Researcher: The target is a putative transcriptional regulator from Bacillales, and the binder is a nanobody, numbered sequentially along its chain.

Target: MSAPAHKYDVFQAIADPTRRQLLELLGDQELSVTAISSHFPMTRTAVSKHLRILTEAGLLTERKVGRETRYRLKADPLLELKKWLEYYERFWENKLSALKRYVEAEDKAVEERGR

Starting nanobody: EVQLQASGGGLVQAGGSLRLSCAASGRTSSIKAMAWFRQAPGKEREFVTAILGLTGLRSYTDSVKGRFTISRDNAKNTVYLEMNSLKPEDTAVYYCATRVSRRGLYIETVEGLDYWGQGTQVTVSS

Folding the sequences together gives this model.
């Protein structure tokens, strides 16, 4: 089952460093264009263009509050990125990850014996 | 848990410069942002500057823009605050803080930060 196509895919939307900064700034908060713009050395119009691209990729939701529009991160499309990276995850599996899992199991076993 | 050690404060004449350091230890991989706040005598702790952990986006309160610069050294888990053109109004205890798990709160508020250092005194004489 296919979802409706967005004008921009998620990979295209996040390729730009400014858009990655916008997403991090928003995090789990909701901000107006004015509040967002104060963090960037560009025009309000330029910031709005970035926000439109992110919205068209499904990465933002808009909510009108009085005369202003506020933006919030919509993380659903990031799942596509997560799935894409999971295919390649085997290239980052290493002995430190296995050691970490072993140490955590040992700490649990020690805690249980100390009861 | 994240522990923070701030240093570099001192006495300086107006127009002078200081560089503060904030070294983070503990579970530093979970840090989402690092910030500097300050508290002058008889006043509430106020936001000075922050740097976001993922992208390095910086923000500054208006009164320090152009005079203060935040930077970081990820290898040392340390952020720096370069303070130039210091004014007597900059006199305060400067605190570094980190955001790790706070949700829905803006990093420019005290409530938006999880862990705090003990602070370092900056005194700017006229």
């Amino acid at each position: 089952m296919s979802a409706p196509a967005h004008k921009y895919d998620v990979f295209q939307a996040i390729a730009d460093p400014t858009r990655r900064q916008l997403l991090e700034l928003l995090g789990d908060q909701e901000l107006s264009v004015t509040a967002i713009s104060s963090h960037f050395p560009m025009t309000r119009t330029a910031v709005s263009k970035h926000l439109r691209i992110l919205t068209e990729a499904g990465l933002l939701t808009e909510r009108k509050v009085g005369r202003e529009t506020r933006y919030r991160l919509k993380a659903d499309p990031l799942l596509e990125l997560k799935k894409w990276l999971e295919y390649y995850e085997r290239f980052w599996e290493n002995k430190l990850s296995a050691l970490k899992r072993y140490v955590e199991a040992e700490d649990k076993a020690v805690e249980e014996r100390g009861r | 848990e994240v522990q923070l050690q701030a240093s570099g404060g001192g006495l300086v004449q107006a127009g002078g410069s200081l560089r503060l350091s904030c070294a983070a230890s503990g579970r530093t991989s979970s840090i989402k942002a690092m910030a500097w706040f300050r508290q002058a005598p008889g006043k509430e702790r106020e936001f000075v500057t922050a740097i976001l952990g993922l992208t390095g986006l910086r923000s500054y309160t208006d009164s320090v823009k152009g005079r203060f610069t935040i930077s970081r050294d990820n290898a040392k888990n340390t952020v720096y605050l370069e303070m130039n053109s210091l004014k007597p109004e900059d006199t305060a205890v400067y605190y570094c803080a980190t955001r790790v798990s706070r949700r829905g709160l803006y990093i420019e508020t005290v409530e938006g930060l999880d862990y705090w250092g003990q602070g370092t005194q900056v005194t700017v004489s006229s």

What is the site like?

Modeller: It spans helices and loops, with acidic Glu24 and Asp28, hydrophobic Leu25, Leu31 and Phe40, and polar Gln21, Gln29 and His39. The nanobody approaches through its CDR2 and CDR3 loops. All structures and binding effects here are computed, not measured.

Researcher: Call the best design so far the reference. Should I worry that L113Y wrecks binding?

Modeller: No, it is predicted to enhance it. Neither side chain at this CDR3 position keeps contact with the target. Elsewhere, binder Ser59 gains a hydrogen bond to target His39, Tyr106 and Ile107 settle against target His39 and Leu25 respectively, and Arg99 loses its salt bridge to target Asp28. The benefit may be indirect, through loop positioning. This mutant becomes the reference.

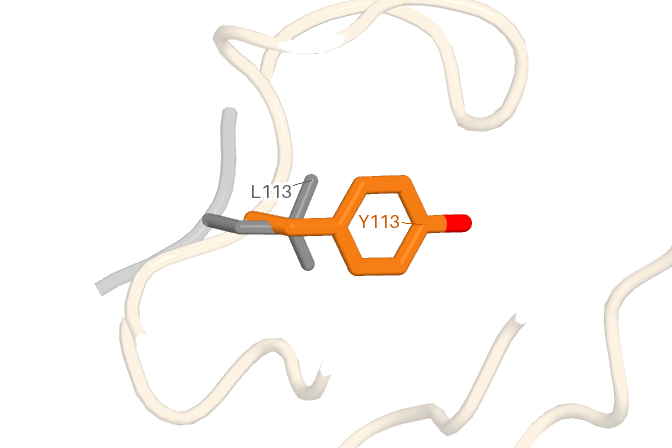
L113Y, with the old side chain gray and the new orange; target residues, otherwise blue, are too distant to appear. Each close-up shows one of several predicted models, with close polar atoms joined by dashes; the text counts only contacts that most of the models share.

Researcher: Does the L52Q, G104R, I107L mutant gain or lose affinity?

Modeller: It loses much of its predicted affinity and has no reliable pose. In the reference, Leu52 in CDR2 and Ile107 in CDR3 both lie against target Leu25, while the Gly104 backbone hydrogen-bonds to target Asp28. Added polarity or crowding could disturb these contacts, but no change is isolated.

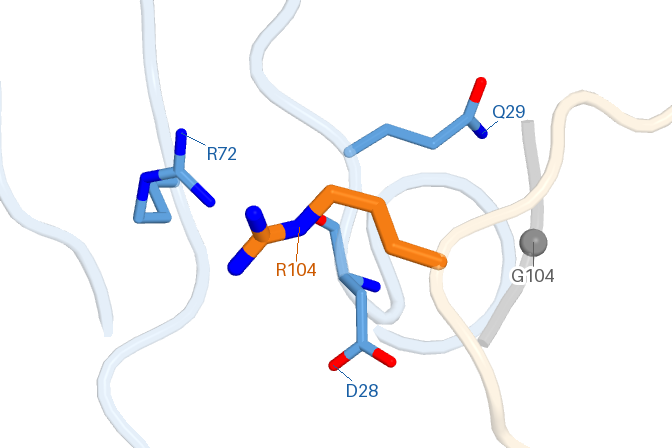
G104R with target Asp28, Gln29 and Arg72.

Researcher: Does combining L57V, L105S and Y106H cost affinity?

Modeller: Yes, a large loss is predicted, with no convincing placement. Binder Leu57 normally rests on target Gln21, Leu25 and Phe40, and Tyr106 on target Gln29, Leu31 and His39, whereas Leu105 only grazes Gln29. The smaller replacements may leave these surfaces poorly covered.

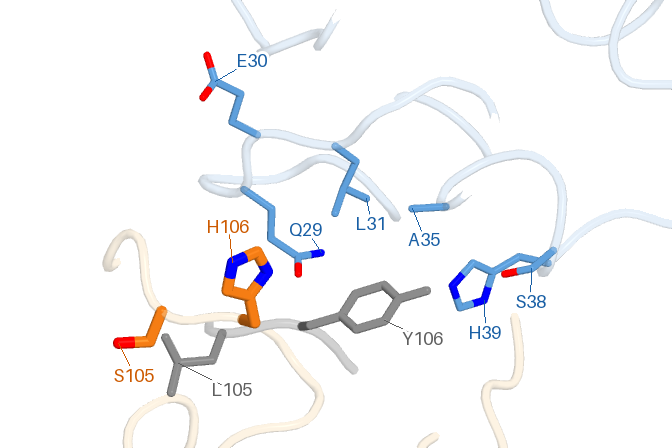
Y106H and L105S with target Gln29, Leu31 and His39.

Researcher: Is the L52M, L57M, R102S mutant a stronger or weaker binder than the reference?

Modeller: A far weaker one in the prediction, with its pose unresolved. Arg102 in CDR3 has no lasting target contact, but both CDR2 leucines meet target Leu25. Methionine is also hydrophobic, so leucine's branched shape may matter, though R102S could contribute.

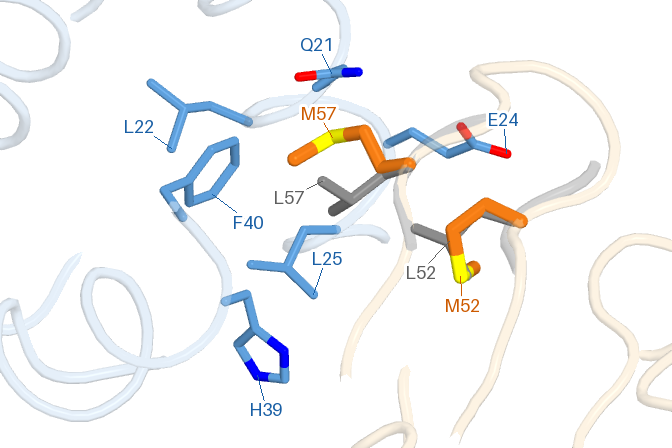
L57M and L52M, overlaid on the reference pose, with target Gln21, Glu24, Leu25 and Phe40.

Researcher: Should I be concerned about T55L with Y106V?

Modeller: Yes, binding is predicted to worsen sharply, and no dependable complex emerges. Thr55 in CDR2 fits against target Arg20, Gln21 and Glu24, hydrogen-bonding to Glu24 through both backbone and side chain. Leucine lacks that hydroxyl, and valine cannot reproduce the Tyr106 hydrogen bond to target His39. Either change could be responsible.

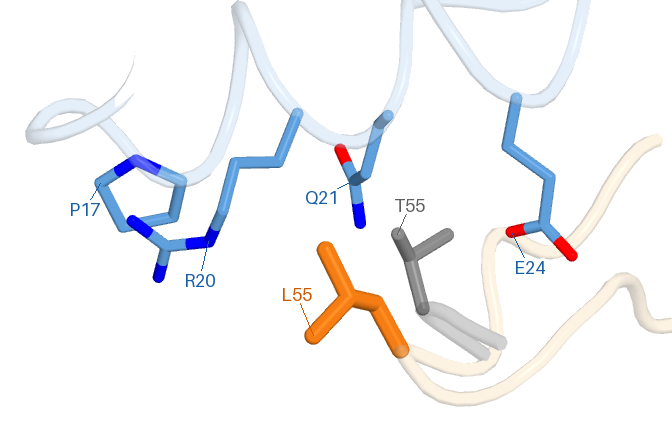
T55L, overlaid on the reference pose, with target Pro17, Arg20, Gln21 and Glu24.

Researcher: Tell me whether G53A, L54S and S59P together raise or lower affinity.

Modeller: They lower predicted affinity greatly, leaving the pose uncertain. In CDR2, the Gly53 and Leu54 backbones hydrogen-bond to target Glu24, and Ser59 bonds to target His39. Serine at 54 offers less packing surface, while proline at 59 removes a hydroxyl and may distort the backbone.

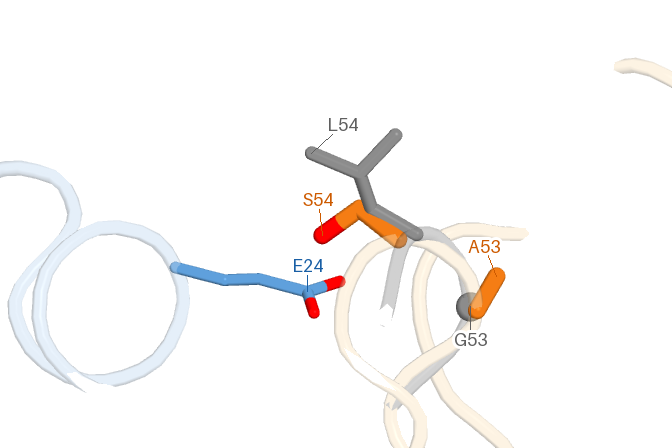
L54S and G53A, overlaid on the reference pose, with target Glu24.

Researcher: Does the T55K, R58T, L105Y mutant lose affinity?

Modeller: Yes, heavily, according to the prediction, which finds no trustworthy pose. Binder Arg58 and Leu105 only brush target His39 and Gln29 respectively. That casts suspicion on replacing compact Thr55 with a long lysine, even though its charge complements target Glu24.

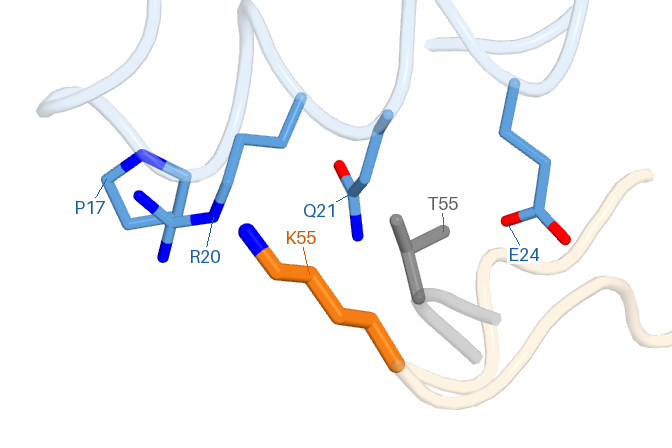
T55K, overlaid on the reference pose, with target Pro17, Arg20, Gln21 and Glu24.

Researcher: Which describes L105K alone, stronger or weaker?

Modeller: Neither; it is predicted to bind about equally, so the reference stays. Lysine, like leucine, just skims target Gln29, suggesting a tolerant edge position. Binder Tyr106 and Ile107 lose their packing on target His39 and Leu25 without evident cost.

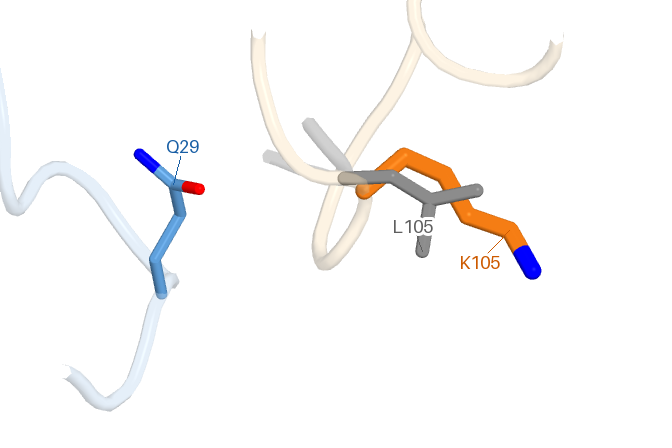
L105K with target Gln29.

Researcher: Might G53A by itself ruin binding?

Modeller: No, predicted binding hardly moves, and the change is not kept. The backbone hydrogen bond to target Glu24 gives way to a glancing contact. Neighbouring CDR2 residues may hold that carboxylate well enough.

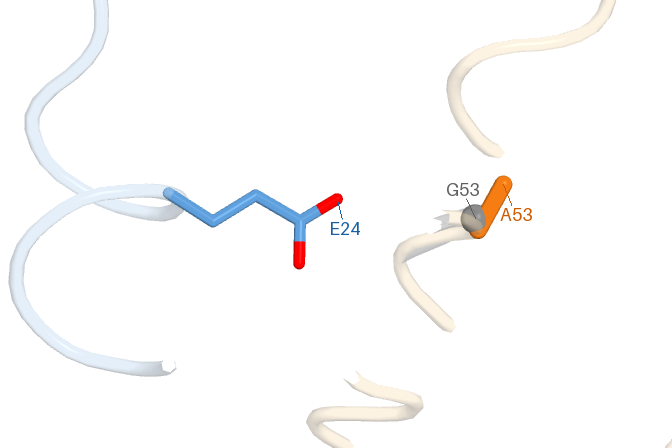
G53A, with the earlier binder overlaid on the new pose, beside target Glu24.

Researcher: Is affinity gained or lost with G56P, L57Y and Y106N together?

Modeller: Much is lost in the prediction, and the binder finds no settled position. In the reference, Gly56 in CDR2 only grazes target Glu24, but proline could constrain the loop around it. Tyrosine at 57 may be too bulky for the patch at target Leu25 and Phe40, and asparagine at 106 too short to cover target Leu31. This mutant cannot separate those effects.

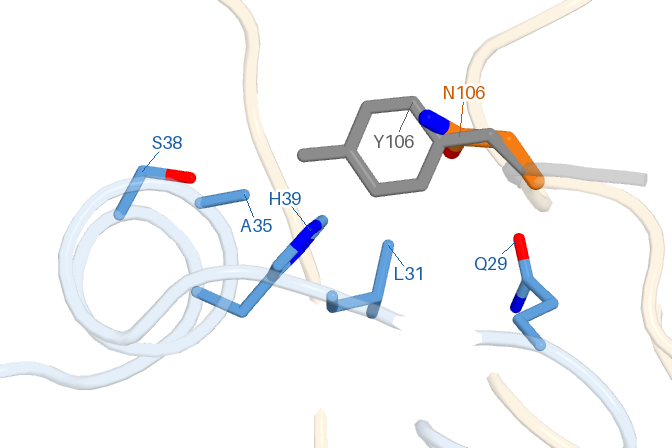
Y106N, overlaid on the reference pose, with target Gln29, Leu31 and His39.

Researcher: Does the G53A, R103K, L105K mutant lose affinity?

Modeller: No, a gain is predicted, and all three changes enter the reference. Ala53 keeps the backbone bond to target Glu24 here, while both CDR3 lysines make only marginal contact near target Asp28. Elsewhere, Lys32 in CDR1 gains a salt bridge to Asp28, binder Gly104 bonds to it backbone to backbone, and Ile107 gains a backbone bond to target Gln29. Binder Tyr106 loses its backbone bond to Gln29 and its hold on target His39. Since G53A and L105K are each neutral alone, R103K or the combination may be reseating CDR3.

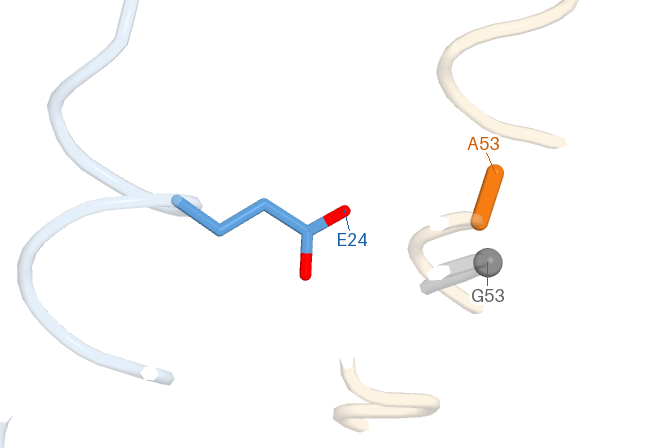
G53A with target Glu24.

Researcher: Is the E108D mutant a stronger or weaker binder?

Modeller: Neither; its predicted binding is about the same, so Glu108 stays. This CDR3 glutamate lies against target His39 and hydrogen-bonds to it, whereas aspartate, one carbon shorter, scarcely reaches it. Binder Ile107 gains packing against target Leu25, which may compensate, or the lost bond may simply contribute little.

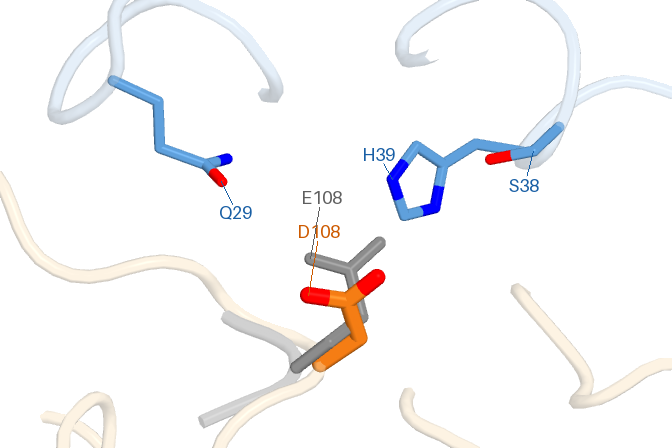
E108D with target Gln29, Ser38 and His39.

Researcher: Should I fear that L52P, L54M and R58H together spoil binding?

Modeller: Yes, predicted binding falls steeply, with no credible pose. In the reference, binder Leu52 covers target Glu24 and Leu25, Leu54 rests against Glu24 and bonds to it through the backbone, and Arg58 merely brushes target His39. Proline at 52 could both shrink the hydrophobic contact and bend CDR2, though the other changes may share the blame.

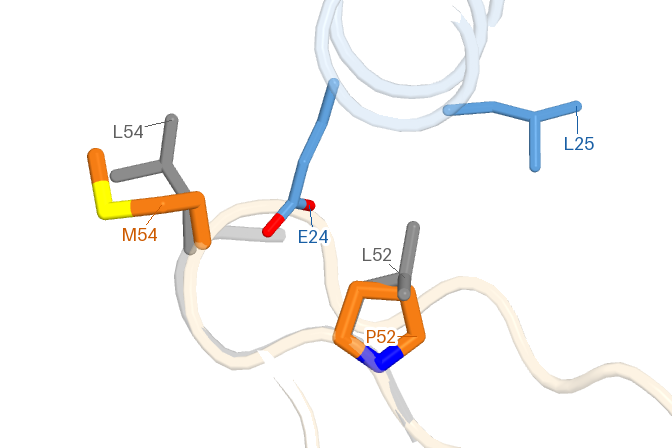
L54M and L52P, overlaid on the reference pose, with target Glu24 and Leu25.

Researcher: Does pairing R58K with Y106R gain or lose affinity?

Modeller: It gains predicted affinity, and both changes join the reference. Binder Lys58, like the arginine before it, hardly meets target His39. Arg106 keeps the packing against target Leu31 but gives up tyrosine's contact with target Gln29 and its hydrogen bond to the backbone of target Glu30. Arginine's long aliphatic stem may stand in for the ring, and its charge may suit the acidic surroundings. Still, the contacts alone do not explain the gain, and neither change is isolated.

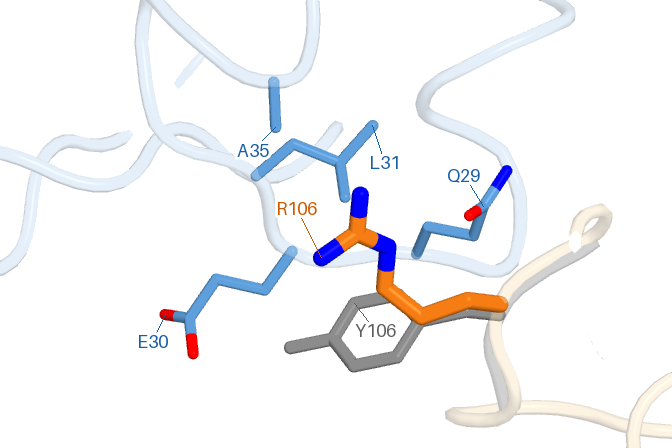
Y106R with target Gln29, Glu30, Leu31 and Ala35.

Researcher: Does L57Y by itself cost affinity?

Modeller: Yes, a large loss is predicted, so Leu57 stays. Tyrosine still meets target Gln21 and Phe40, and adds packing and hydrogen bonds to target His39, but loses contact with target Leu25. Binder Ser59 also stops resting against His39. The new polar bonds apparently cannot make up for leucine's hydrophobic fit.

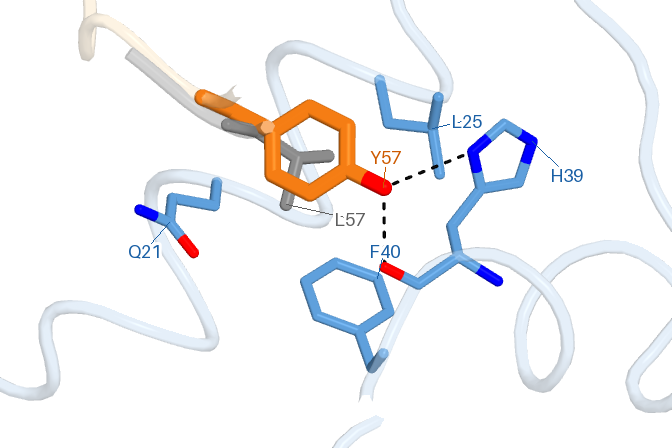
L57Y with target Gln21, Leu25, His39 and Phe40.

Researcher: Which design is best overall?

Modeller: The one carrying G53A, R58K, R103K, L105K, Y106R and L113Y. It is predicted to bind far better than the starting nanobody, with moderate confidence in the modelled interface.

Final nanobody: EVQLQASGGGLVQAGGSLRLSCAASGRTSSIKAMAWFRQAPGKEREFVTAILALTGLKSYTDSVKGRFTISRDNAKNTVYLEMNSLKPEDTAVYYCATRVSRKGKRIETVEGYDYWGQGTQVTVSS

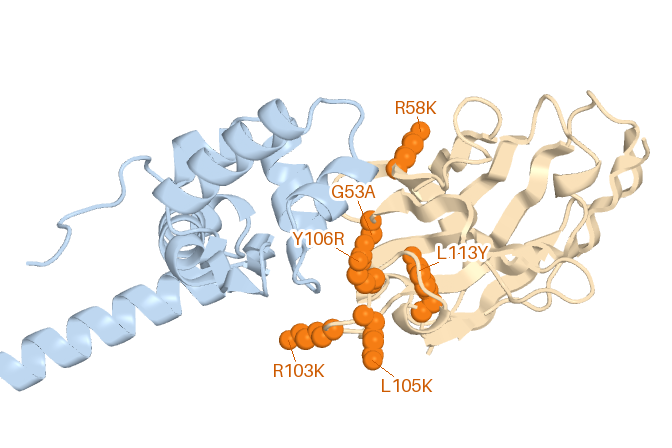
The final complex, with the target pale blue, the binder pale orange and the side chains that differ from the start as orange spheres.

Researcher: What does this target want from a binder?

Modeller: The predictions favor an intact CDR2 core: leucines at binder positions 52 and 57 against target Leu25, the backbone of 53 to 55 bonded to target Glu24, and a compact, hydroxyl-bearing threonine at 55. In the best design, binder Lys32 and Arg99 supply positive charge to target Asp28, which the Gly104 backbone also holds. Binder Ser59 and Glu108 hydrogen-bond to target His39, with hydrophobic Ile107 alongside, and a large side chain at 106, tyrosine or arginine, covers target Leu31.

The predicted gains come from mutants that preserve that core and mostly alter the periphery. The clearest thing to avoid is a bulky tyrosine at 57. Prolines in CDR2, replacements for Leu52, Leu54 or Thr55, and smaller residues at 106 also look unfavorable, though that evidence comes only from combined changes.